Designing a minibinder for an LTXXQ motif family protein

The target is an LTXXQ motif family protein from Burkholderiaceae: MTVATHDQVDTRISGLHTRLQITAAQEDLWQKVAQVMRDNAGTMDSLRQTRASHANSMSAVDDLKSYGQIADAHADGIRKLTSAFQALYDSMSDVQKKNADLIFQTDHHHSAKKG

The starting binder, our first parent, is: DSDDEVEKNPLALFKFAYRVEEALKEREAAGELSEELADAYFAVWIYRSLFAAGELSEEQIKSFARLLRRTERRLQ

This is the structural model for those sequences.
Amino acid sequence: MTVATHDQVDTRISGLHTRLQITAAQEDLWQKVAQVMRDNAGTMDSLRQTRASHANSMSAVDDLKSYGQIADAHADGIRKLTSAFQALYDSMSDVQKKNADLIFQTDHHHSAKKG
Amino acid sequence: DSDDEVEKNPLALFKFAYRVEEALKEREAAGELSEELADAYFAVWIYRSLFAAGELSEEQIKSFARLLRRTERRLQ
Repeated sequence: MTVATHDQVDTRISGLHTRLQITAAQEDLWQKVAQVMRDNAGTMDSLRQTRASHANSMSAVDDLKSYGQIADAHADGIRKLTSAFQALYDSMSDVQKKNADLIFQTDHHHSAKKG
Repeated sequence: DSDDEVEKNPLALFKFAYRVEEALKEREAAGELSEELADAYFAVWIYRSLFAAGELSEEQIKSFARLLRRTERRLQ
């Protein structure tokens, strides 16, 4: 039993597929990335549900522990996404890499280093 | 707390991001997540994850805060 809906997450994932210009040759690599995104969404939904179920009974320490669990899941999730995305990124054309860099950029200073 | 103060307080920024993500989740559950909001949702998740991992620069933290404020406006 999960509260996460794959259809809704899949809408966001499909949008990224389009923006990254994923080719037929890259589809298997993309599906591994997409699965990490689904797994991450499910973990987040589970943690939110747990937090919501205790919303009116948490001590200050409980509240901090709950946010700590959420932060840990985010850190673990991006580590897994990075691993899967590295393989896809290595298969990308220069144009695709430029698009990927824009999606992940926080500014033009995102990364000055080349591999 | 000023806008600069939120950007300098990691817990406050993390809580702000959590609130915005909750609102995005509600819109998604209702089937009403526009393409713009779907892109924002992905960006918010990326920034939160990098923030949690300690990987954002001060400049990127400011960009994160701007994204959150812009996304909150779009959700209204």

Every structure and outcome here comes from computational prediction, and none has been measured.

1. What happens with F14Y+E21D+L50I+A52P? Binder F14 lies against target Y67, I70 and A71, E21 pairs with target R48, L50 grazes target I78, and A52 meets target A71. The swaps are predicted to destabilize the complex greatly, and no reliable pose emerges. Proline at 52 may disrupt helix 3, since it lacks a backbone hydrogen bond donor, but the other swaps could share the blame.

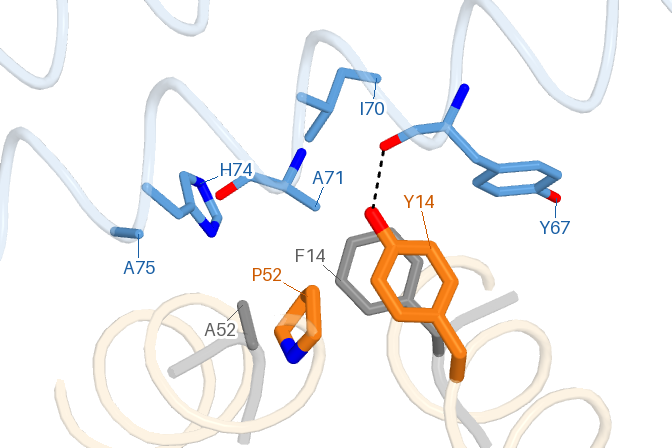
F14Y and A52P near target Y67, I70 and A71, with old side chains gray, new ones orange and target residues blue. The close-ups each come from a single predicted structure, whose polar contacts are dashed; the text goes by what most predictions agree on, which may be fewer bonds.

2. How does K15F+Q60E fare, when binder K15 rests on target Y67 and binder Q60 hydrogen bonds to target T106? Predicted binding is sharply reduced, and the binder's placement becomes uncertain. Both swaps make the binder more negative, but there are no dependable contacts to show whether that matters.

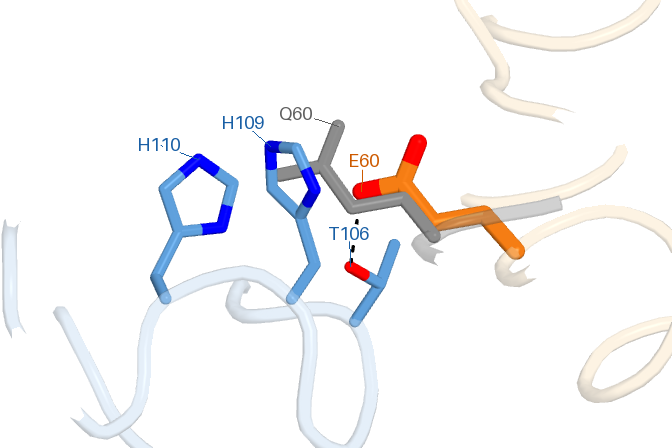
Q60E beside target T106, H109 and H110.

3. What about D39S+L56A? In helix 3, binder D39 forms a salt bridge with target R19, while loop residue L56 brushes target T106. The pair is predicted to be strongly deleterious. Both side chains shrink, but without a trustworthy pose the cause remains open.

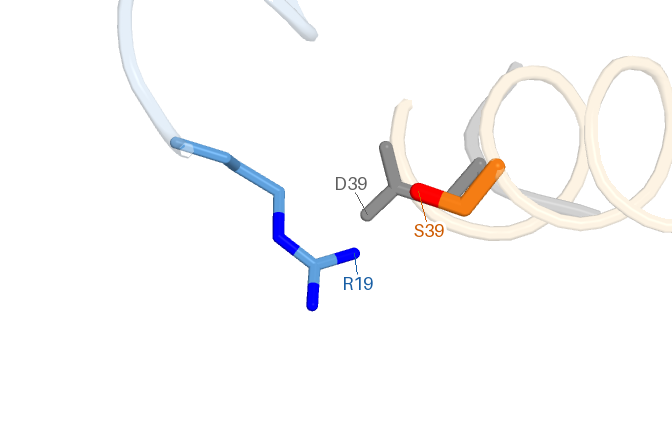
D39S near target R19, with the variant laid onto the parent's pose.

4. Where does E21W+E28T+A52M+Q60Y lead? Binder E21 and E28 form salt bridges with target R48 and R12, respectively, while A52 touches target A71 and Q60 bonds to target T106. This variant is predicted to destabilize the complex severely. It finds no clear placement, perhaps because it removes acids facing arginines while adding bulk at three interface positions.

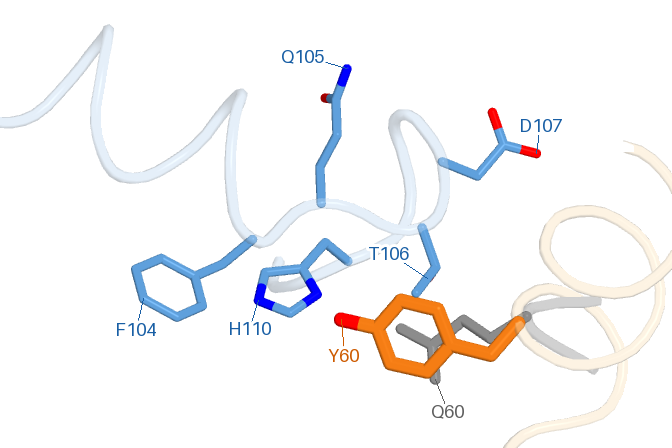
Q60Y near target Q105, T106 and D107, with the variant laid onto the parent's pose.

5. What would you expect from V6I+E7Y+K25Y+Y47N? Binder V6 and E7, in helix 1, make no lasting target contact, K25 pairs with target D45, and Y47 hydrogen bonds to the backbone of target T106. Predicted binding is improved, and this variant becomes the parent. Y25 hydrogen bonds to target D45 and lies against target T5 and R48, N47 still touches target T106, and I6 and Y7 stay off the interface. Binder E22 loses its salt bridge to target R48. Tyrosine at 25 may help by combining a polar tip with a broad ring, though its effect is not isolated.

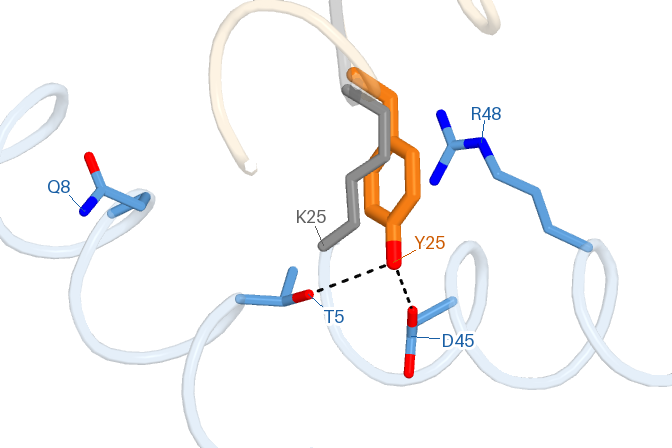
K25Y among target T5, Q8, D45 and R48.

6. How does this parent respond to F14S+W45Q+R48Q+L56Y? Binder F14 covers the target's Y67 patch, and W45 nestles among target N40, H74, G77, I78 and L81. Binder R48 hydrogen bonds to target H74, and L56 touches target T106. The swaps are predicted to be deleterious. S14 and Y56 make no lasting contact, Q45 bonds to target R12 instead, and Q48 keeps the bond to target H74. Polar contacts probably cannot repay the loss of buried aromatic surface.

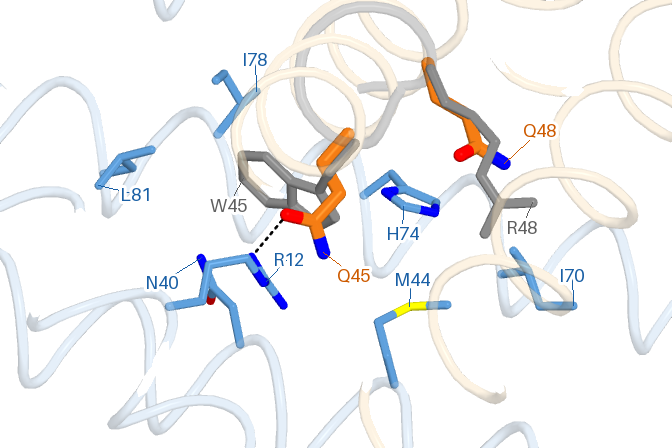
W45Q and R48Q with target R12, N40, H74, I78 and L81.

7. What does L11F+F14L do in helix 2, where binder L11 skims target L64 and F14 sits on target Y67, I70 and A71? Predicted binding is greatly reduced, with no settled pose. The binder's composition is the same, which suggests that the location of each hydrophobic shape matters.

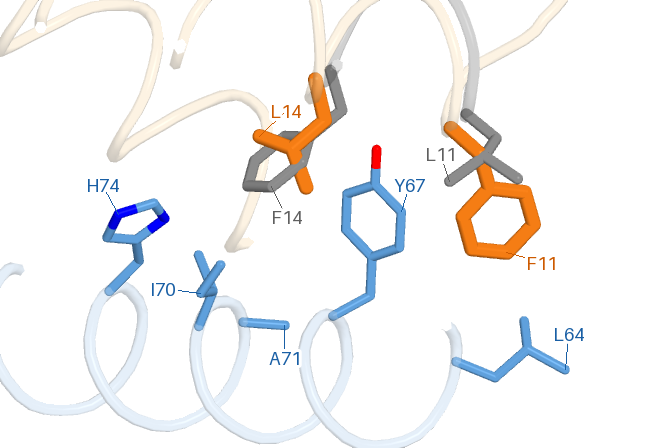
F14L and L11F near target L64, Y67, I70 and A71.

8. And F14R+K15Q? Binder F14 occupies that same patch, while K15 touches target Y67 and, in this parent, pairs with target D63. The swaps are predicted to destabilize the complex markedly, leaving its arrangement unresolved. A charged arginine plausibly suits the nonpolar patch poorly, and glutamine cannot keep a salt bridge.

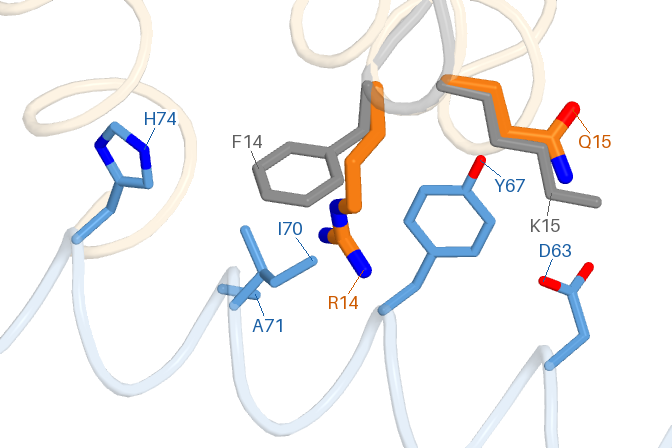
F14R and K15Q near target D63, Y67 and I70, with the variant laid onto the parent's pose.

9. What follows from D39E+N47L, given that binder D39 pairs with target R19 and N47 rests against target T106? The variant is predicted to be highly deleterious and cannot be placed reliably. Glutamate preserves the charge, so suspicion leans toward the loss of a polar group at 47, but the contacts do not settle it.

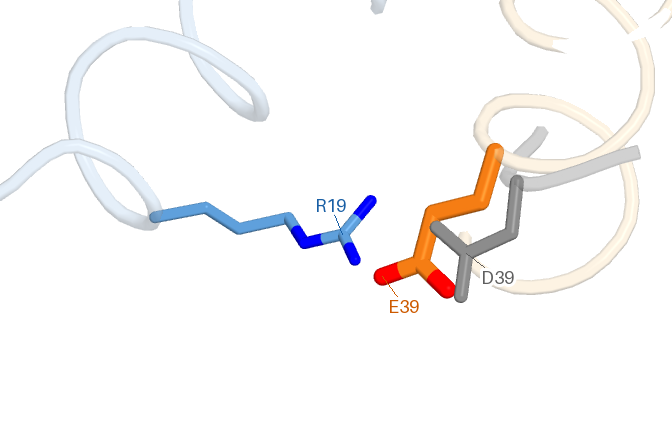
D39E beside target R19.

10. How about Y18I+S49A? Binder Y18 spreads across target R48, R51, Y67 and I70, while S49 hydrogen bonds to target H74 and touches target I78. Predicted binding is much reduced, and no convincing pose remains. Isoleucine lacks the ring's reach and alanine lacks the hydroxyl, so either loss could matter.

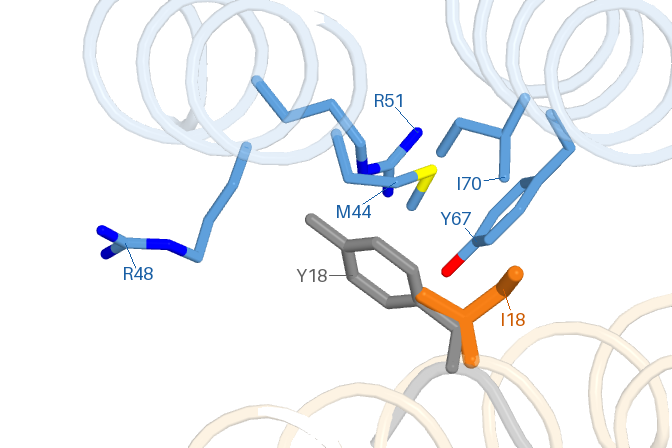
Y18I among target R48, R51, Y67 and I70.

11. Which way does E28N+S49G go? Binder E28 touches target Q8 and pairs with target R12, and S49 sits against target H74 and I78. These swaps are predicted to destabilize the complex substantially. N28 hydrogen bonds to target Q8 but has no salt bridge, and G49 only grazes the target. Binder Y41 and N47 also lose touch with target R12 and T106, respectively. The missing charge and a glycine loosening helix 3 are both plausible causes.

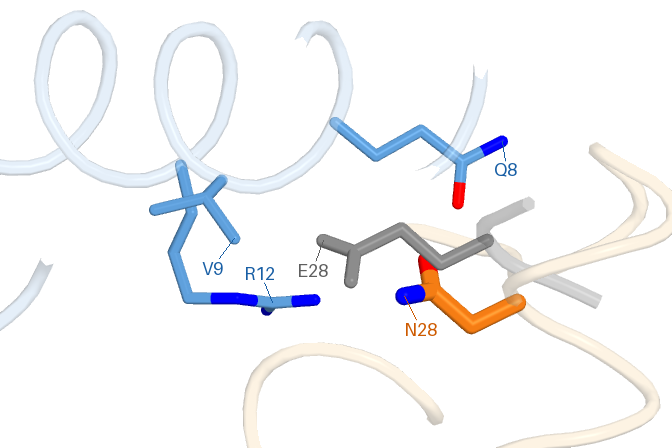
E28N near target Q8, V9 and R12.

12. What comes of L33E+F42W+W45S+Q60N? Binder L33 brushes target R12, F42 meets target R12 and L16, W45 fills the site by target I78 and L81, and Q60 bonds to target T106. The combination is predicted to be severely deleterious, and its pose is uncertain. Enlarging one aromatic side chain while removing its neighbor may spoil the fit of helix 3.

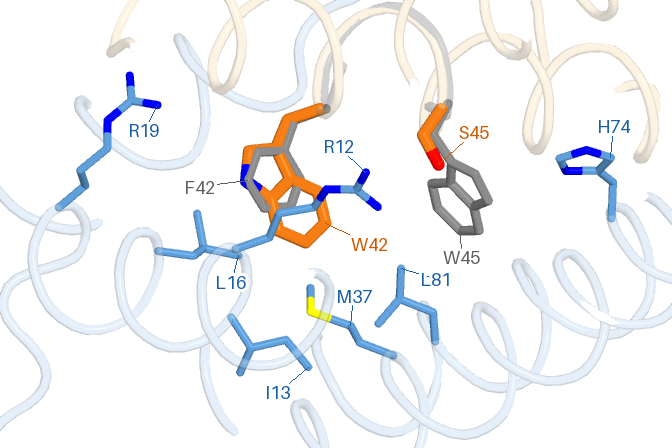
F42W and W45S with target R12, L16, M37, H74 and L81.

13. How does R48F+R66S fare? Binder R48 lies against target H74 and hydrogen bonds to it, while R66, in helix 4, has no regular partner on the target. The swaps are predicted to stabilize the complex greatly, and the variant becomes the parent. F48 rests on target H74, and S66 stays clear of the target. Binder E21 gains a hydrogen bond to that histidine, S49 now bonds to its backbone instead, and W45 no longer leans on it. Binder K15 loses its bridge to target D63. A neutral ring may suit the histidine better than arginine does, although R66S could also contribute.

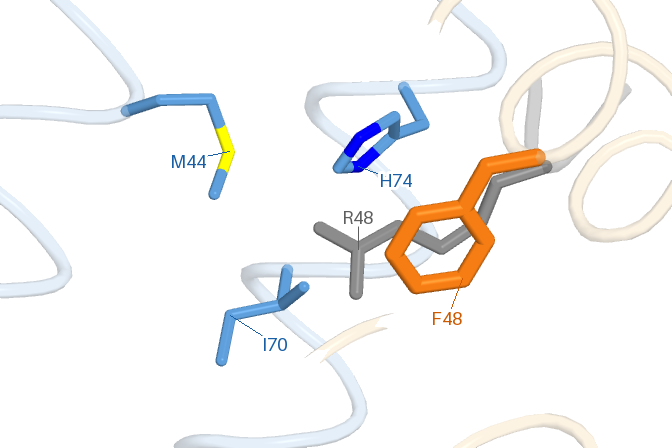
R48F beside target M44, I70 and H74.

14. What of K15Y+F48R, with binder K15 touching target Y67 and F48 touching target H74? Predicted binding is steeply reduced, and the binder has no dependable placement. This fits a preference for phenylalanine over arginine at binder position 48, but the accompanying K15Y keeps it from being a clean reversal.

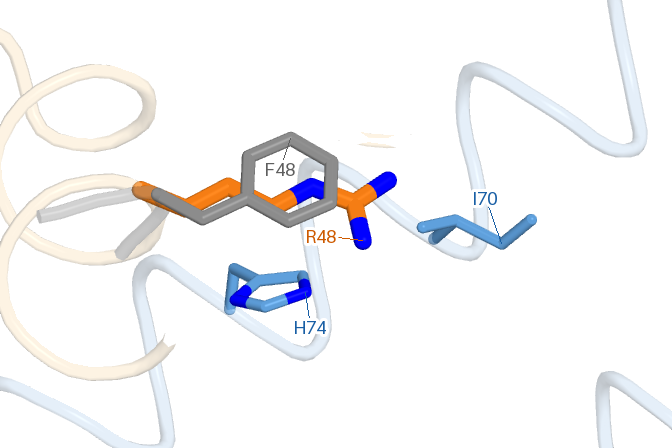
F48R beside target I70 and H74.

15. Where does F14S+E21G+E28S+Y41R take us? Binder F14 covers the target's Y67 patch, E21 links target R48 and H74, and both E28 and Y41 engage target R12. The variant is predicted to be strongly deleterious. S14 loses contact, G21 and S28 scarcely reach the target, and binder Y18 leaves target R48. R41 hydrogen bonds to target Q8 but sits close to the positive target R48. Lost packing, lost salt bridges and repulsion probably outweigh gains such as binder F48 reaching target I70.

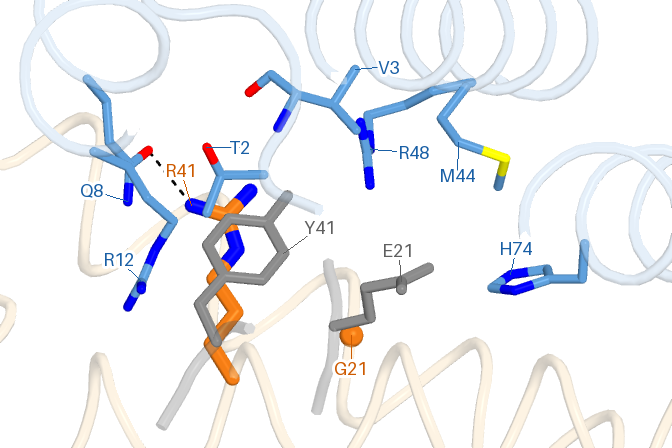
Y41R and E21G with target Q8, R12, R48 and H74.

16. What is the effect of K15F+Y18L+A38E+Y41K? Binder K15 meets target Y67, Y18 spans target R48, R51 and I70, A38 skims target T11 and R12, and Y41 leans on target R12. Predicted binding is reduced by a wide margin. F15 and L18 both touch target Y67, and L18 keeps target I70 but misses the arginines. E38 makes a backbone hydrogen bond with target R12, while K41 merely grazes target Q8. Binder D39 switches from target R19 to R12, and E28 gives up its bridge and ends up near the negative target D45. The new charges may have upset the surrounding pairings.

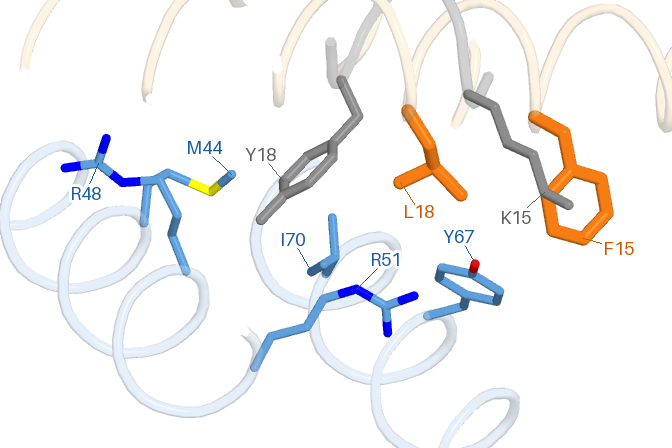
Y18L and K15F near target R48, R51, Y67 and I70.

17. What would you guess for F14I+Y18E+D39E+F48S? Binder F14 and Y18 share target I70, with Y18 extending to target R48 and R51, while D39 pairs with target R19 and F48 covers target H74. The swaps are predicted to destabilize the complex. I14 retains only target Y67, but E18 forms a salt bridge with target R48, E39 keeps the one with target R19, and S48 still touches target H74. Binder K15 also regains target D63. These pairings may partly cushion the removal of three rings.

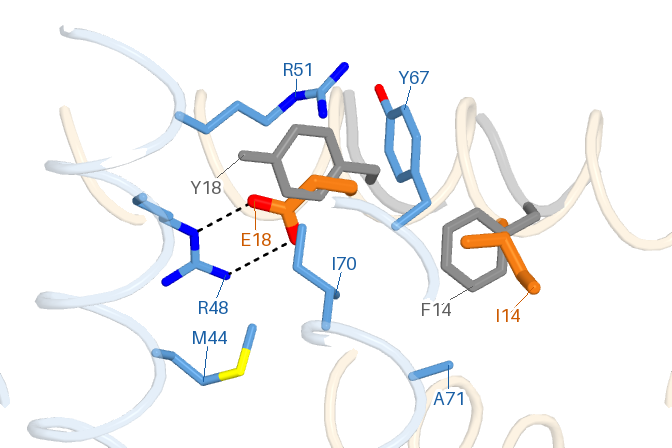
Y18E and F14I among target R48, Y67, I70 and A71.

18. What happens with E28D+D39L, when binder E28 touches target Q8 and pairs with target R12, and D39 pairs with target R19? Predicted binding is essentially unchanged, so the parent stays. D28 keeps its salt bridge but leaves target Q8, and L39 lies against target R19 without a charge pair. Binder L33 and W45 gain contact with target R12 and H74, respectively. The bridge at 39 seems dispensable here, perhaps because leucine can lean on the arginine's nonpolar stem.

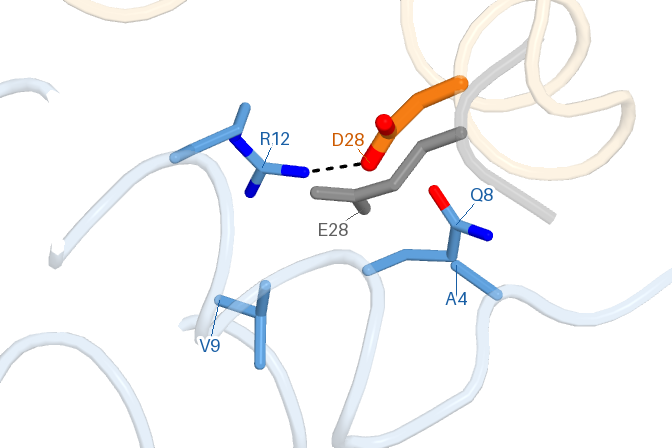
E28D near target Q8, V9 and R12.

The best design overall carries V6I+E7Y+K25Y+Y47N+R48F+R66S, from variants 5 and 13, and its predicted binding is greatly improved over the start, with a confidently modelled interface: DSDDEIYKNPLALFKFAYRVEEALYEREAAGELSEELADAYFAVWINFSLFAAGELSEEQIKSFASLLRRTERRLQ

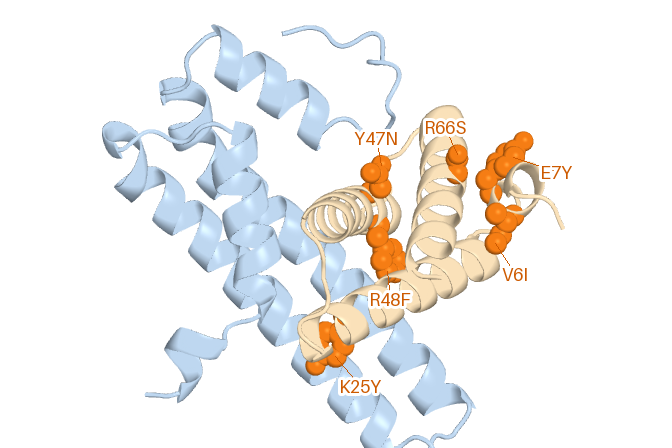
The whole final complex, with the target pale blue, the binder pale orange and side chains that differ from the start as orange spheres.

So what does this target want from a binder? The predictions favor an aromatic face on helices 2 and 3, although swaps always come in groups, so each position's role is an inference. Binder F14 covers target Y67, I70 and A71, and Y18 reaches target R48, R51 and I70. F42 sits among target L16, M37, I103 and F104, while W45 lies by target N40, G77, I78 and L81. The favored variants add a tyrosine at 25, against target D45 and R48, and a phenylalanine at 48, against target H74.

Around those rings, the predictions favor acids at binder positions 21 and 28, facing target R48 and R12, with either glutamate or aspartate apparently serving at 28. Position 39 can take leucine, at least alongside E28D. Small side chains at 49 and 52, serine and alanine, fit against the target helix bearing A71 and H74, and the polar binder residues N47 and Q60 meet the target loop at T106.

The predictions argue against trading the binder's interface rings for smaller or charged side chains, removing the acids at 21 and 28, placing a positive charge at 41 near the target's arginines, and putting proline or glycine into the contacting helices.